# Editing a minibinder against an NlpC/P60 protein

The target was an NlpC/P60 domain-containing protein from Streptomycetaceae.

Target sequence: MESAIQFATGQLGKPYVWGGDGPDGYDCSGLVQQAYRRAGIELPRVADDQYLATTPVSPGQLRRGDLIFWSSNGRVSGIHHVAIYLGDNRYIEAPHAGAKVRISVLSSGYFPTHLGRP

Starting binder: QEEEEERLRSLGNRIISSLQAIQHRIMNWISRNLSPSIAARIQKIIEKIFAVIFERVEEAYEAAQ

Backbone model:
Amino acid sequence: MESAIQFATGQLGKPYVWGGDGPDGYDCSGLVQQAYRRAGIELPRVADDQYLATTPVSPGQLRRGDLIFWSSNGRVSGIHHVAIYLGDNRYIEAPHAGAKVRISVLSSGYFPTHLGRP
Amino acid sequence: QEEEEERLRSLGNRIISSLQAIQHRIMNWISRNLSPSIAARIQKIIEKIFAVIFERVEEAYEAAQ
């Protein structure tokens, strides 16, 4: 998990690109896939499948390296975003078009809907 | 002051997340329904449009802080 976080941290500042899986740009799940590949874990390409490939985690058990997901309808089929949790309410993401890979802070007003441990 | 700033940031994150969901749905529909070459062309246009939308939304919330 630390090698995955180390890889993702090395991508800070690279642009978000829809369908991107590196090395010059990433979408949300492409960043996660490439990061965990460095840890020897092959995750699926798309975010909802990545969740299904994890062991579910409760909010109280969330820890550094876990994957965090947002769903528009509360279901796996609505998952549209994924990031890598860093601890201390921080996560690393490829957020959206027009932005770059960055570290962001969890907000209590919009907590991730699904949590998974690869 | 800090509590209001966190509330505004939380609202901004919710709006951004809703836009991400819309883009995700549109992009996936394009991939499923069009040939790879046509899909790539249209998705590039859509991505540029969304980049502008995301930038405007984020700028509005940063200016309100």

All structures and binding outcomes here were predicted by computation, not measured.

## Step 1: His24Pro

The His24Pro variant was dropped, being predicted to bind worse than the starting design. In the binder's first helix, His24 had rested against target Trp18 and His80, whereas proline reached only Trp18. Proline also lacks a backbone amide hydrogen, so it may have weakened the helix.

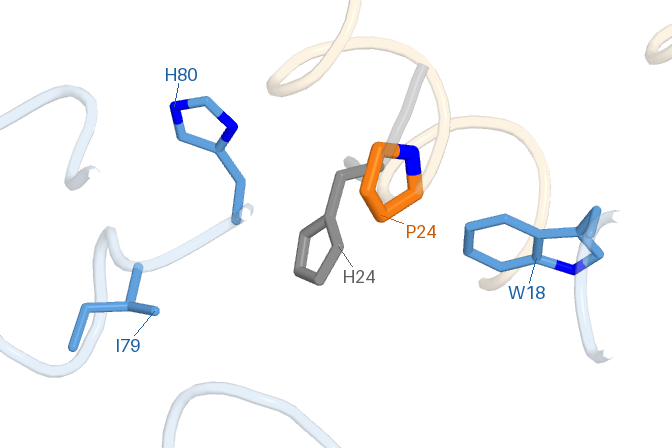
His24Pro near target Trp18 and His80, with the old side chain gray, the new one orange and target residues blue. The close-ups each come from a single predicted structure, whose polar contacts are dashed; the description keeps to bonds found in a majority of the models.

## Step 2: Glu6Ala, Met27Arg and Glu47Tyr

Predicted binding worsened with Glu6Ala, Met27Arg and Glu47Tyr, which were discarded. Binder Met27 and Glu47 had both contacted target Trp18, while Glu6 had only grazed target Ser107 and Ser108. The variant could not be placed reliably on the target, leaving the cause unresolved.

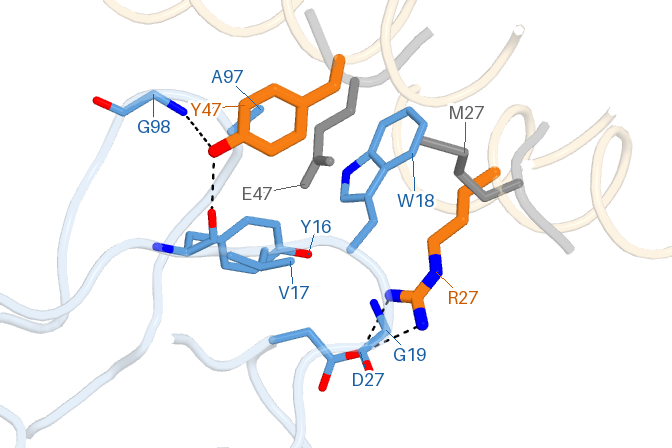
Glu47Tyr and Met27Arg with target Val17, Trp18 and Ala97.

## Step 3: Ser17Gly

With Ser17Gly, the binder was predicted to hold the target more tightly and became the best design so far. In the first helix, Ser17 had hydrogen-bonded to target His80 and Tyr110, which glycine merely brushed. Those lost contacts did not explain the gain, though removing the side chain may have let the helix settle better against these rings.

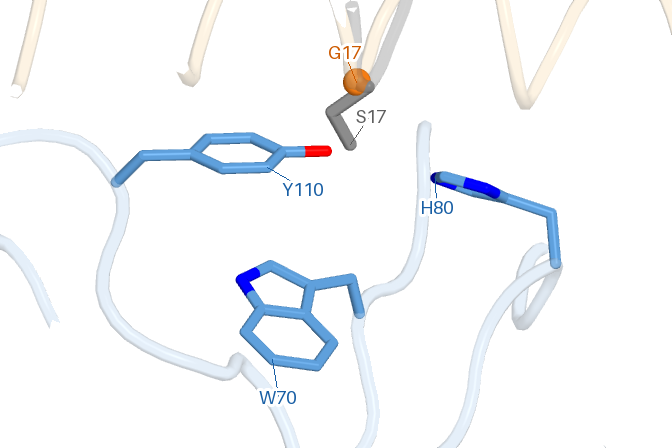
Ser17Gly with target Trp70, His80 and Tyr110.

## Step 4: Phe50Leu and Glu58Gln

The Phe50Leu and Glu58Gln variant was dropped for weaker predicted binding. In the binder's second helix, position 50 stayed marginal. Glu58 had formed a hydrogen bond to target His96 and a salt bridge with target Arg102, and neutral glutamine kept neither. The missing charge may have mattered, but binder His24 and Asn28 also lost contact with target Trp18.

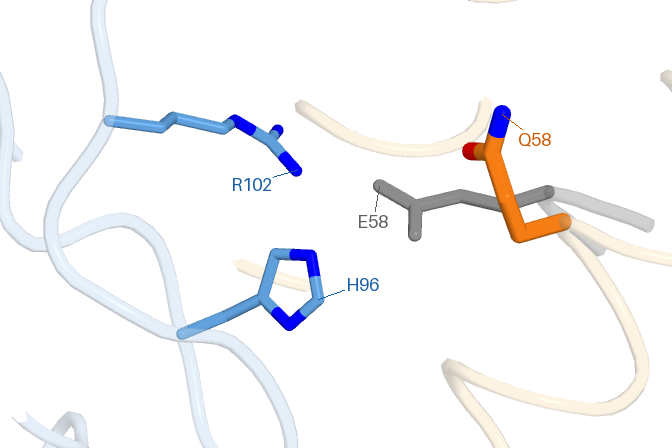
Glu58Gln with target His96 and Arg102.

## Step 5: Gln20Asp and Glu47Ser

Predicted binding held steady with Gln20Asp and Glu47Ser, so neither was kept. Binder position 20 traded a hydrogen bond to the target's Pro95 backbone for one to its His80. The short Ser47 gave up glutamate's contacts with target Val17 and Trp18. New contacts, including binder Ile16 against target His96, may have offset the losses.

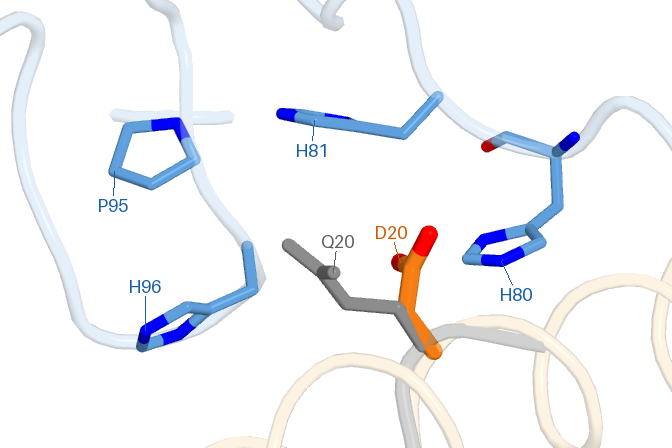
Gln20Asp with target His80 and Pro95.

## Step 6: Ser10Thr, Asn13Thr and Glu58Trp

With Ser10Thr, Asn13Thr and Glu58Trp, the binder was predicted to bind far more loosely and was set aside. The threonines still touched target Gly109 and Tyr110, but hydrogen bonds to target Gly109 and Ser107 disappeared. Binder Trp58 bonded to target His96 without the salt bridge to Arg102. These polar losses, or threonine's poor fit in helices, could have contributed.

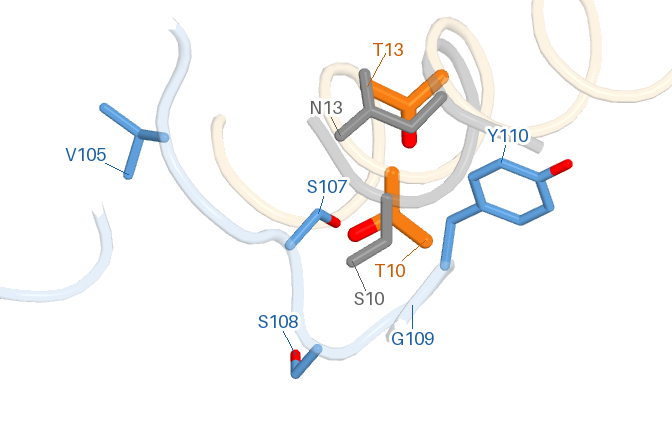
Ser10Thr and Asn13Thr with target Ser107, Gly109 and Tyr110.

## Step 7: Arg25Asn, Glu47Leu and Phe54Asp

The Arg25Asn, Glu47Leu and Phe54Asp variant was dropped, with far worse predicted binding. Binder Arg25 had been peripheral, but Glu47 had lain against target Val17 and Trp18, and Phe54 against target His96 and Ala97. Disturbing both patches may have been too much, although no trustworthy model of the complex emerged to show it.

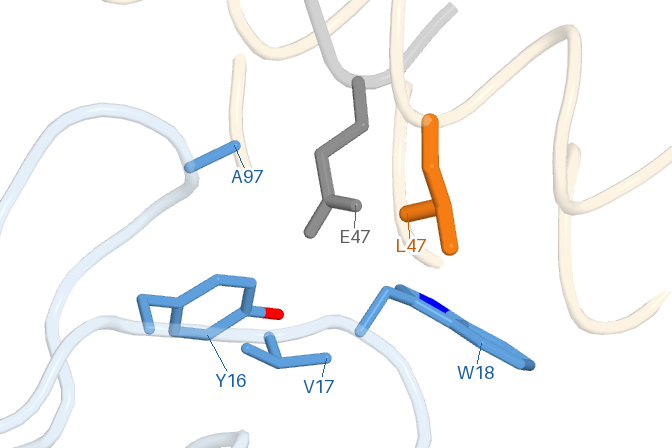
Glu47Leu with target Val17 and Trp18.

## Step 8: Glu6Asp and Arg25His

The computed verdict on Glu6Asp and Arg25His was steady binding, and the best design so far stood. Binder Asp6 preserved the acid group and its hydrogen bonds to target Ser108, while position 25 lost only a glancing touch with target Ser72. Such modest changes were consistent with the outcome.

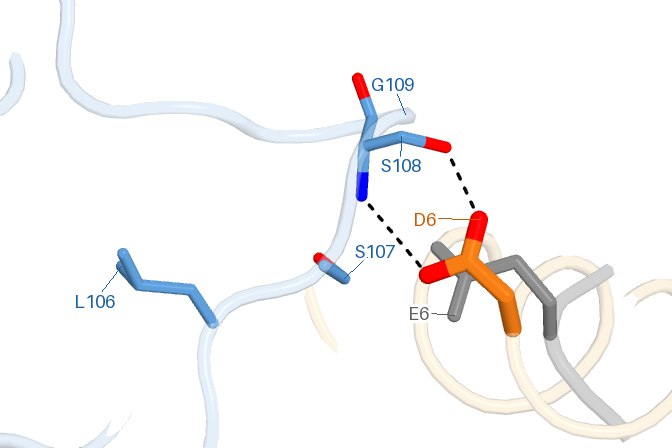
Glu6Asp with target Ser107 and Ser108.

## Step 9: Asn13Leu, His24Lys and Trp29Ser

With Asn13Leu, His24Lys and Trp29Ser, the binder was expected to bind more tightly, and all three were carried forward. Lys24 retained packing against target Trp18 and His80, adding a salt bridge to Asp48 and hydrogen bonds to the Ser77 and Ile79 backbone. Lysine plausibly suited this site because its hydrocarbon stem can lie along rings while its charged tip reaches oxygens.

Binder Leu13 stayed against target Tyr110 without asparagine's bond to target Ser107, and position 29 had no lasting contact before or after. No edit was tested alone, so the credit belonged to the set.

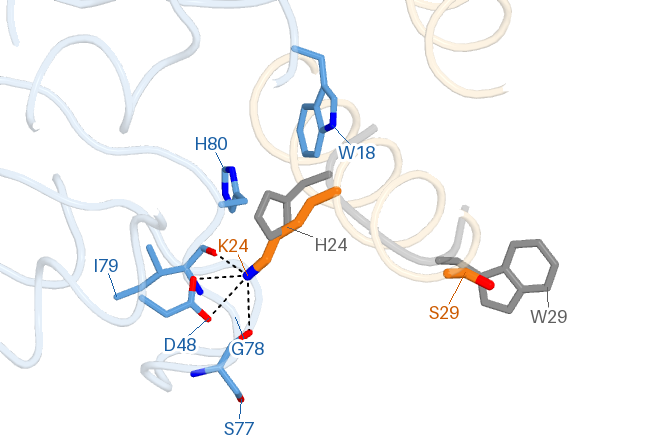
His24Lys and Trp29Ser with target Trp18, Asp48, Ser77, Ile79 and His80.

## Step 10: Lys24Phe and Ala51Leu

The Lys24Phe and Ala51Leu variant was rejected, as modelled binding was worse. Phe24 still met target Trp18 and His80 but could not supply lysine's salt bridge or hydrogen bonds. The bulkier Leu51 touched target Gly98 as well as Ala97, while binder Gln20 lost contacts with target His80 and His81. Added bulk apparently did not replace polar contacts.

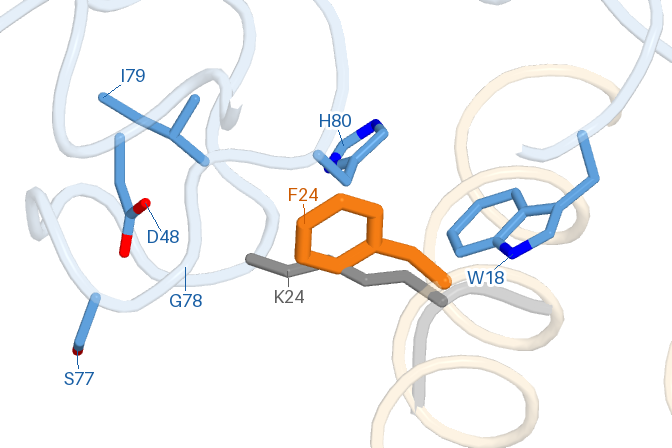
Lys24Phe with target Trp18, Asp48 and His80.

## Step 11: Ala21Val

Predicted binding was about the same with Ala21Val, which was not adopted. Either side chain sat against target His80, suggesting room for a slightly larger residue. Binder Lys24 lost its salt bridge to target Asp48, so that pairing may have been dispensable.

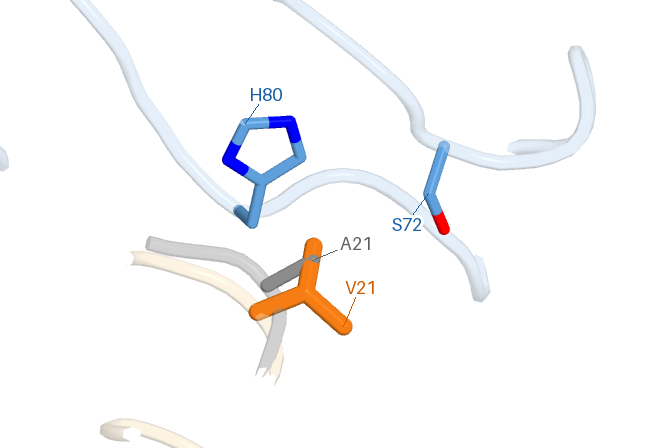
Ala21Val with target Ser72 and His80.

## Step 12: Arg14Met and Ile16Leu

With Arg14Met and Ile16Leu, the predicted hold on the target loosened, and both were discarded. Binder Met14 kept arginine's packing against target Tyr110 but not its hydrogen bond to the Gly109 backbone. Position 16 lost a faint contact with target His96. The missing hydrogen bond was a plausible cause, though not an isolated one.

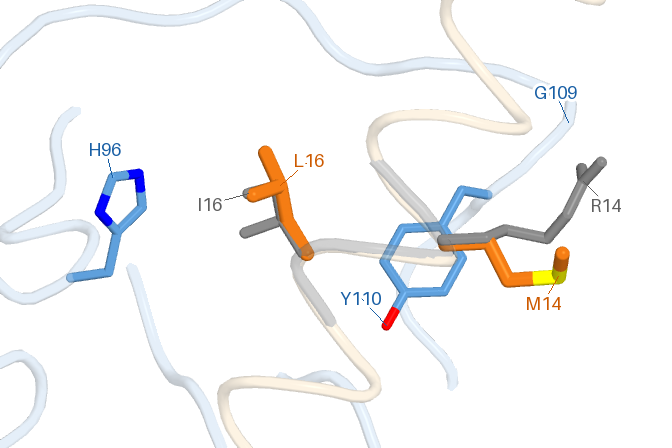
Arg14Met and Ile16Leu with target His96, Gly109 and Tyr110.

## Step 13: Met27Leu

The Met27Leu variant was dropped because it was computed to bind worse. Both binder residues leaned on target Trp18, so the contacts did not explain the difference. Flexible, unbranched methionine may have followed the indole ring more closely than leucine could.

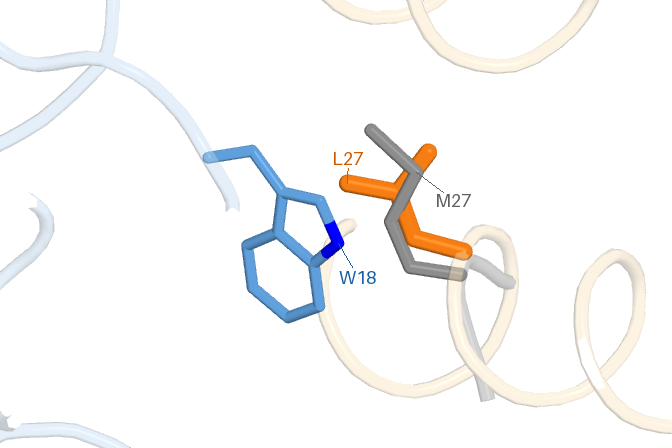
Met27Leu with target Trp18.

## Step 14: Gly12Lys and Phe54Asn

Predicted binding improved with Gly12Lys and Phe54Asn, giving a new best design so far. Where binder Phe54 had only packed against target His96 and Ala97, asparagine hydrogen-bonded to His96 and the Ala97 backbone while still resting on the histidine. Binder Ile16 and Gln20 also settled against His96, although Glu58 lost its bonds to target His96 and Arg102.

A small amide may have matched this loop's polar groups better. Binder position 12 remained off the interface, but replacing glycine could have steadied the helix, so either edit might have helped.

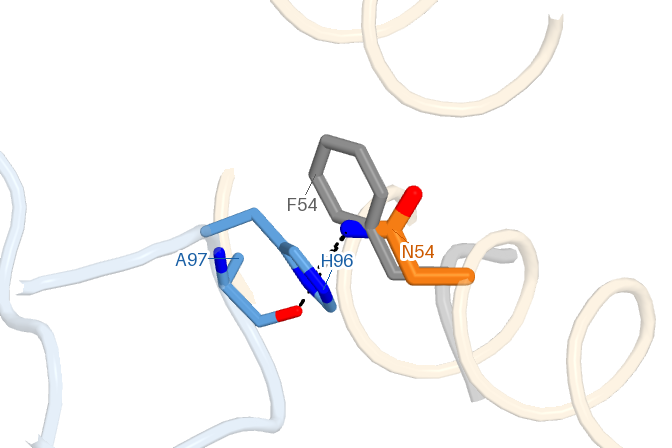
Phe54Asn with target His96 and Ala97.

## Step 15: Arg14Asn and Ala51Val

With Arg14Asn and Ala51Val, the binder was predicted to bind much like the best design so far, which stayed in place. Asn14 reproduced arginine's hydrogen bond to target Gly109 and its packing against Tyr110, suggesting that donating a hydrogen bond mattered more than charge. Val51 added contact with target Gly98 without evident benefit.

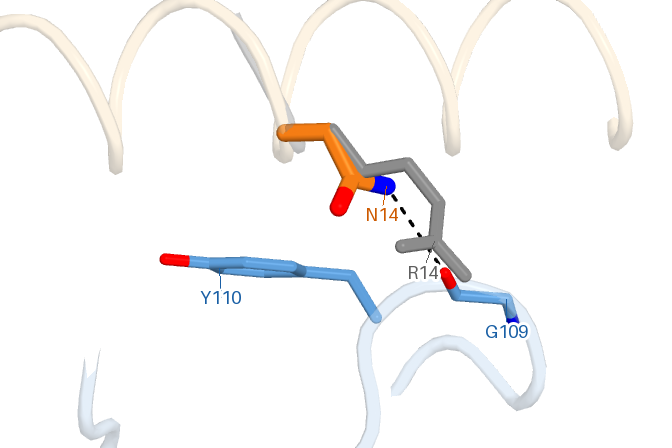
Arg14Asn with target Gly109 and Tyr110.

## Step 16: Met27Ile, Gln43Glu and Asn54Ala

The Met27Ile, Gln43Glu and Asn54Ala variant was dropped for much weaker predicted binding. Binder Ala54 still touched target His96 but lacked asparagine's hydrogen bonds. Ile27 remained against target Trp18, which lost packing from binder Lys24 and a light touch from position 43. The result fitted preferences for Met27 and Asn54 without separating their contributions.

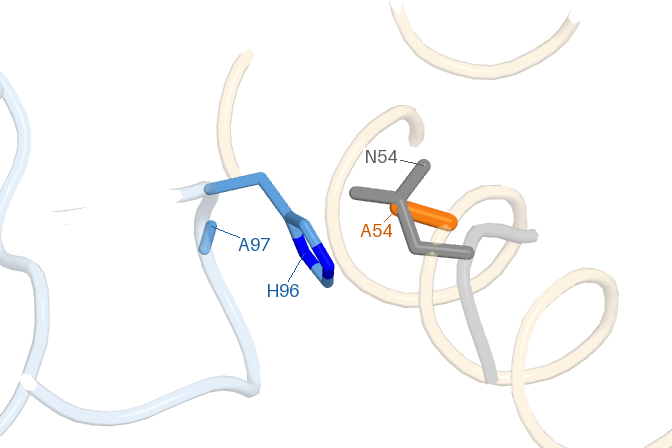
Asn54Ala with target His96 and Ala97.

## Step 17: Ile16Gln, Gln20Ile and Glu47Ser

Modelled binding stayed level with Ile16Gln, Gln20Ile and Glu47Ser, and none was retained. Binder Gln16 still met target His96. Ile20 lay against target His80 and His96 but forfeited hydrogen bonds to His81 and Pro95, while Ser47 only skimmed the target. Binder Lys24 again lost its salt bridge. New packing and a bond from the binder's Gly17 backbone to target His80 may have compensated.

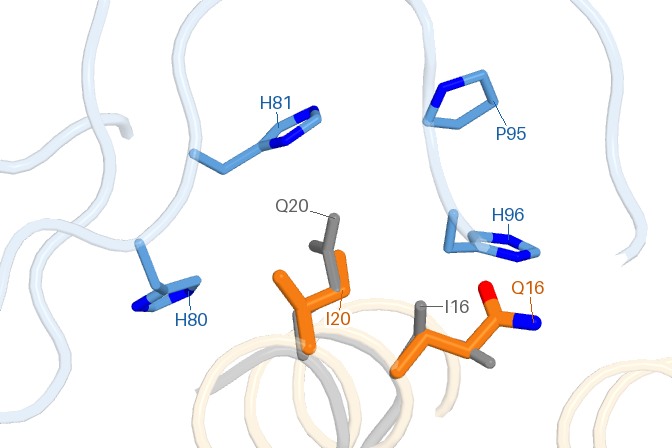
Gln20Ile and Ile16Gln with target His80, His81, Pro95 and His96.

## The final design

The best design overall came from step 14 and carried Gly12Lys, Asn13Leu, Ser17Gly, His24Lys, Trp29Ser and Phe54Asn. It was predicted to bind far better than the starting design, with a confidently modelled interface.

Final binder: QEEEEERLRSLKLRIIGSLQAIQKRIMNSISRNLSPSIAARIQKIIEKIFAVINERVEEAYEAAQ

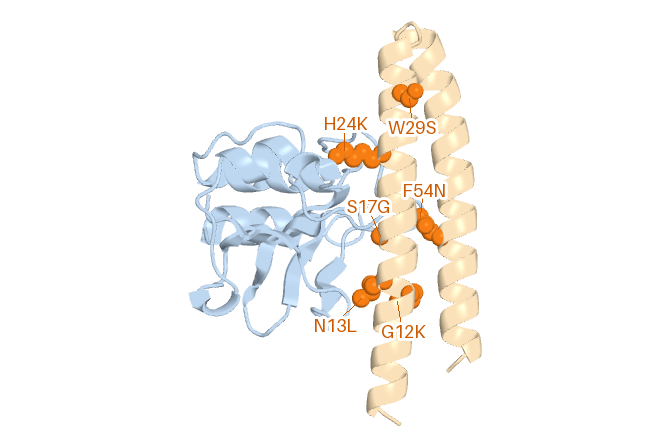
The final complex, with the target pale blue, the binder pale orange and side chains that differ from the start as orange spheres.

## What this target wants from a binder

Along the binder's first helix, the predictions favored glycine over serine at 17, beside target His80 and Tyr110, and methionine over leucine at 27, against target Trp18. Single edits supported both preferences. Grouped edits pointed to lysine at 24, combining ring packing with polar contacts around target Asp48 and Ile79, and to a hydrogen-bond donor at 14 for target Gly109. Leucine at 13 fitted against target Tyr110.

On the second helix, the predictions favored a small neutral amide at 54 for target His96 and Ala97, again on grouped evidence. Binder positions 20, 21, 47 and 51 also lined the interface but tolerated some replacements: aspartate or isoleucine at 20 alongside serine at 47, and valine at 21 or 51.

The predictions argued against proline at 24. More tentatively, they disfavored combinations containing phenylalanine at 24, threonines at 10 and 13, leucine or tyrosine at 47, or alanine or aspartate at 54.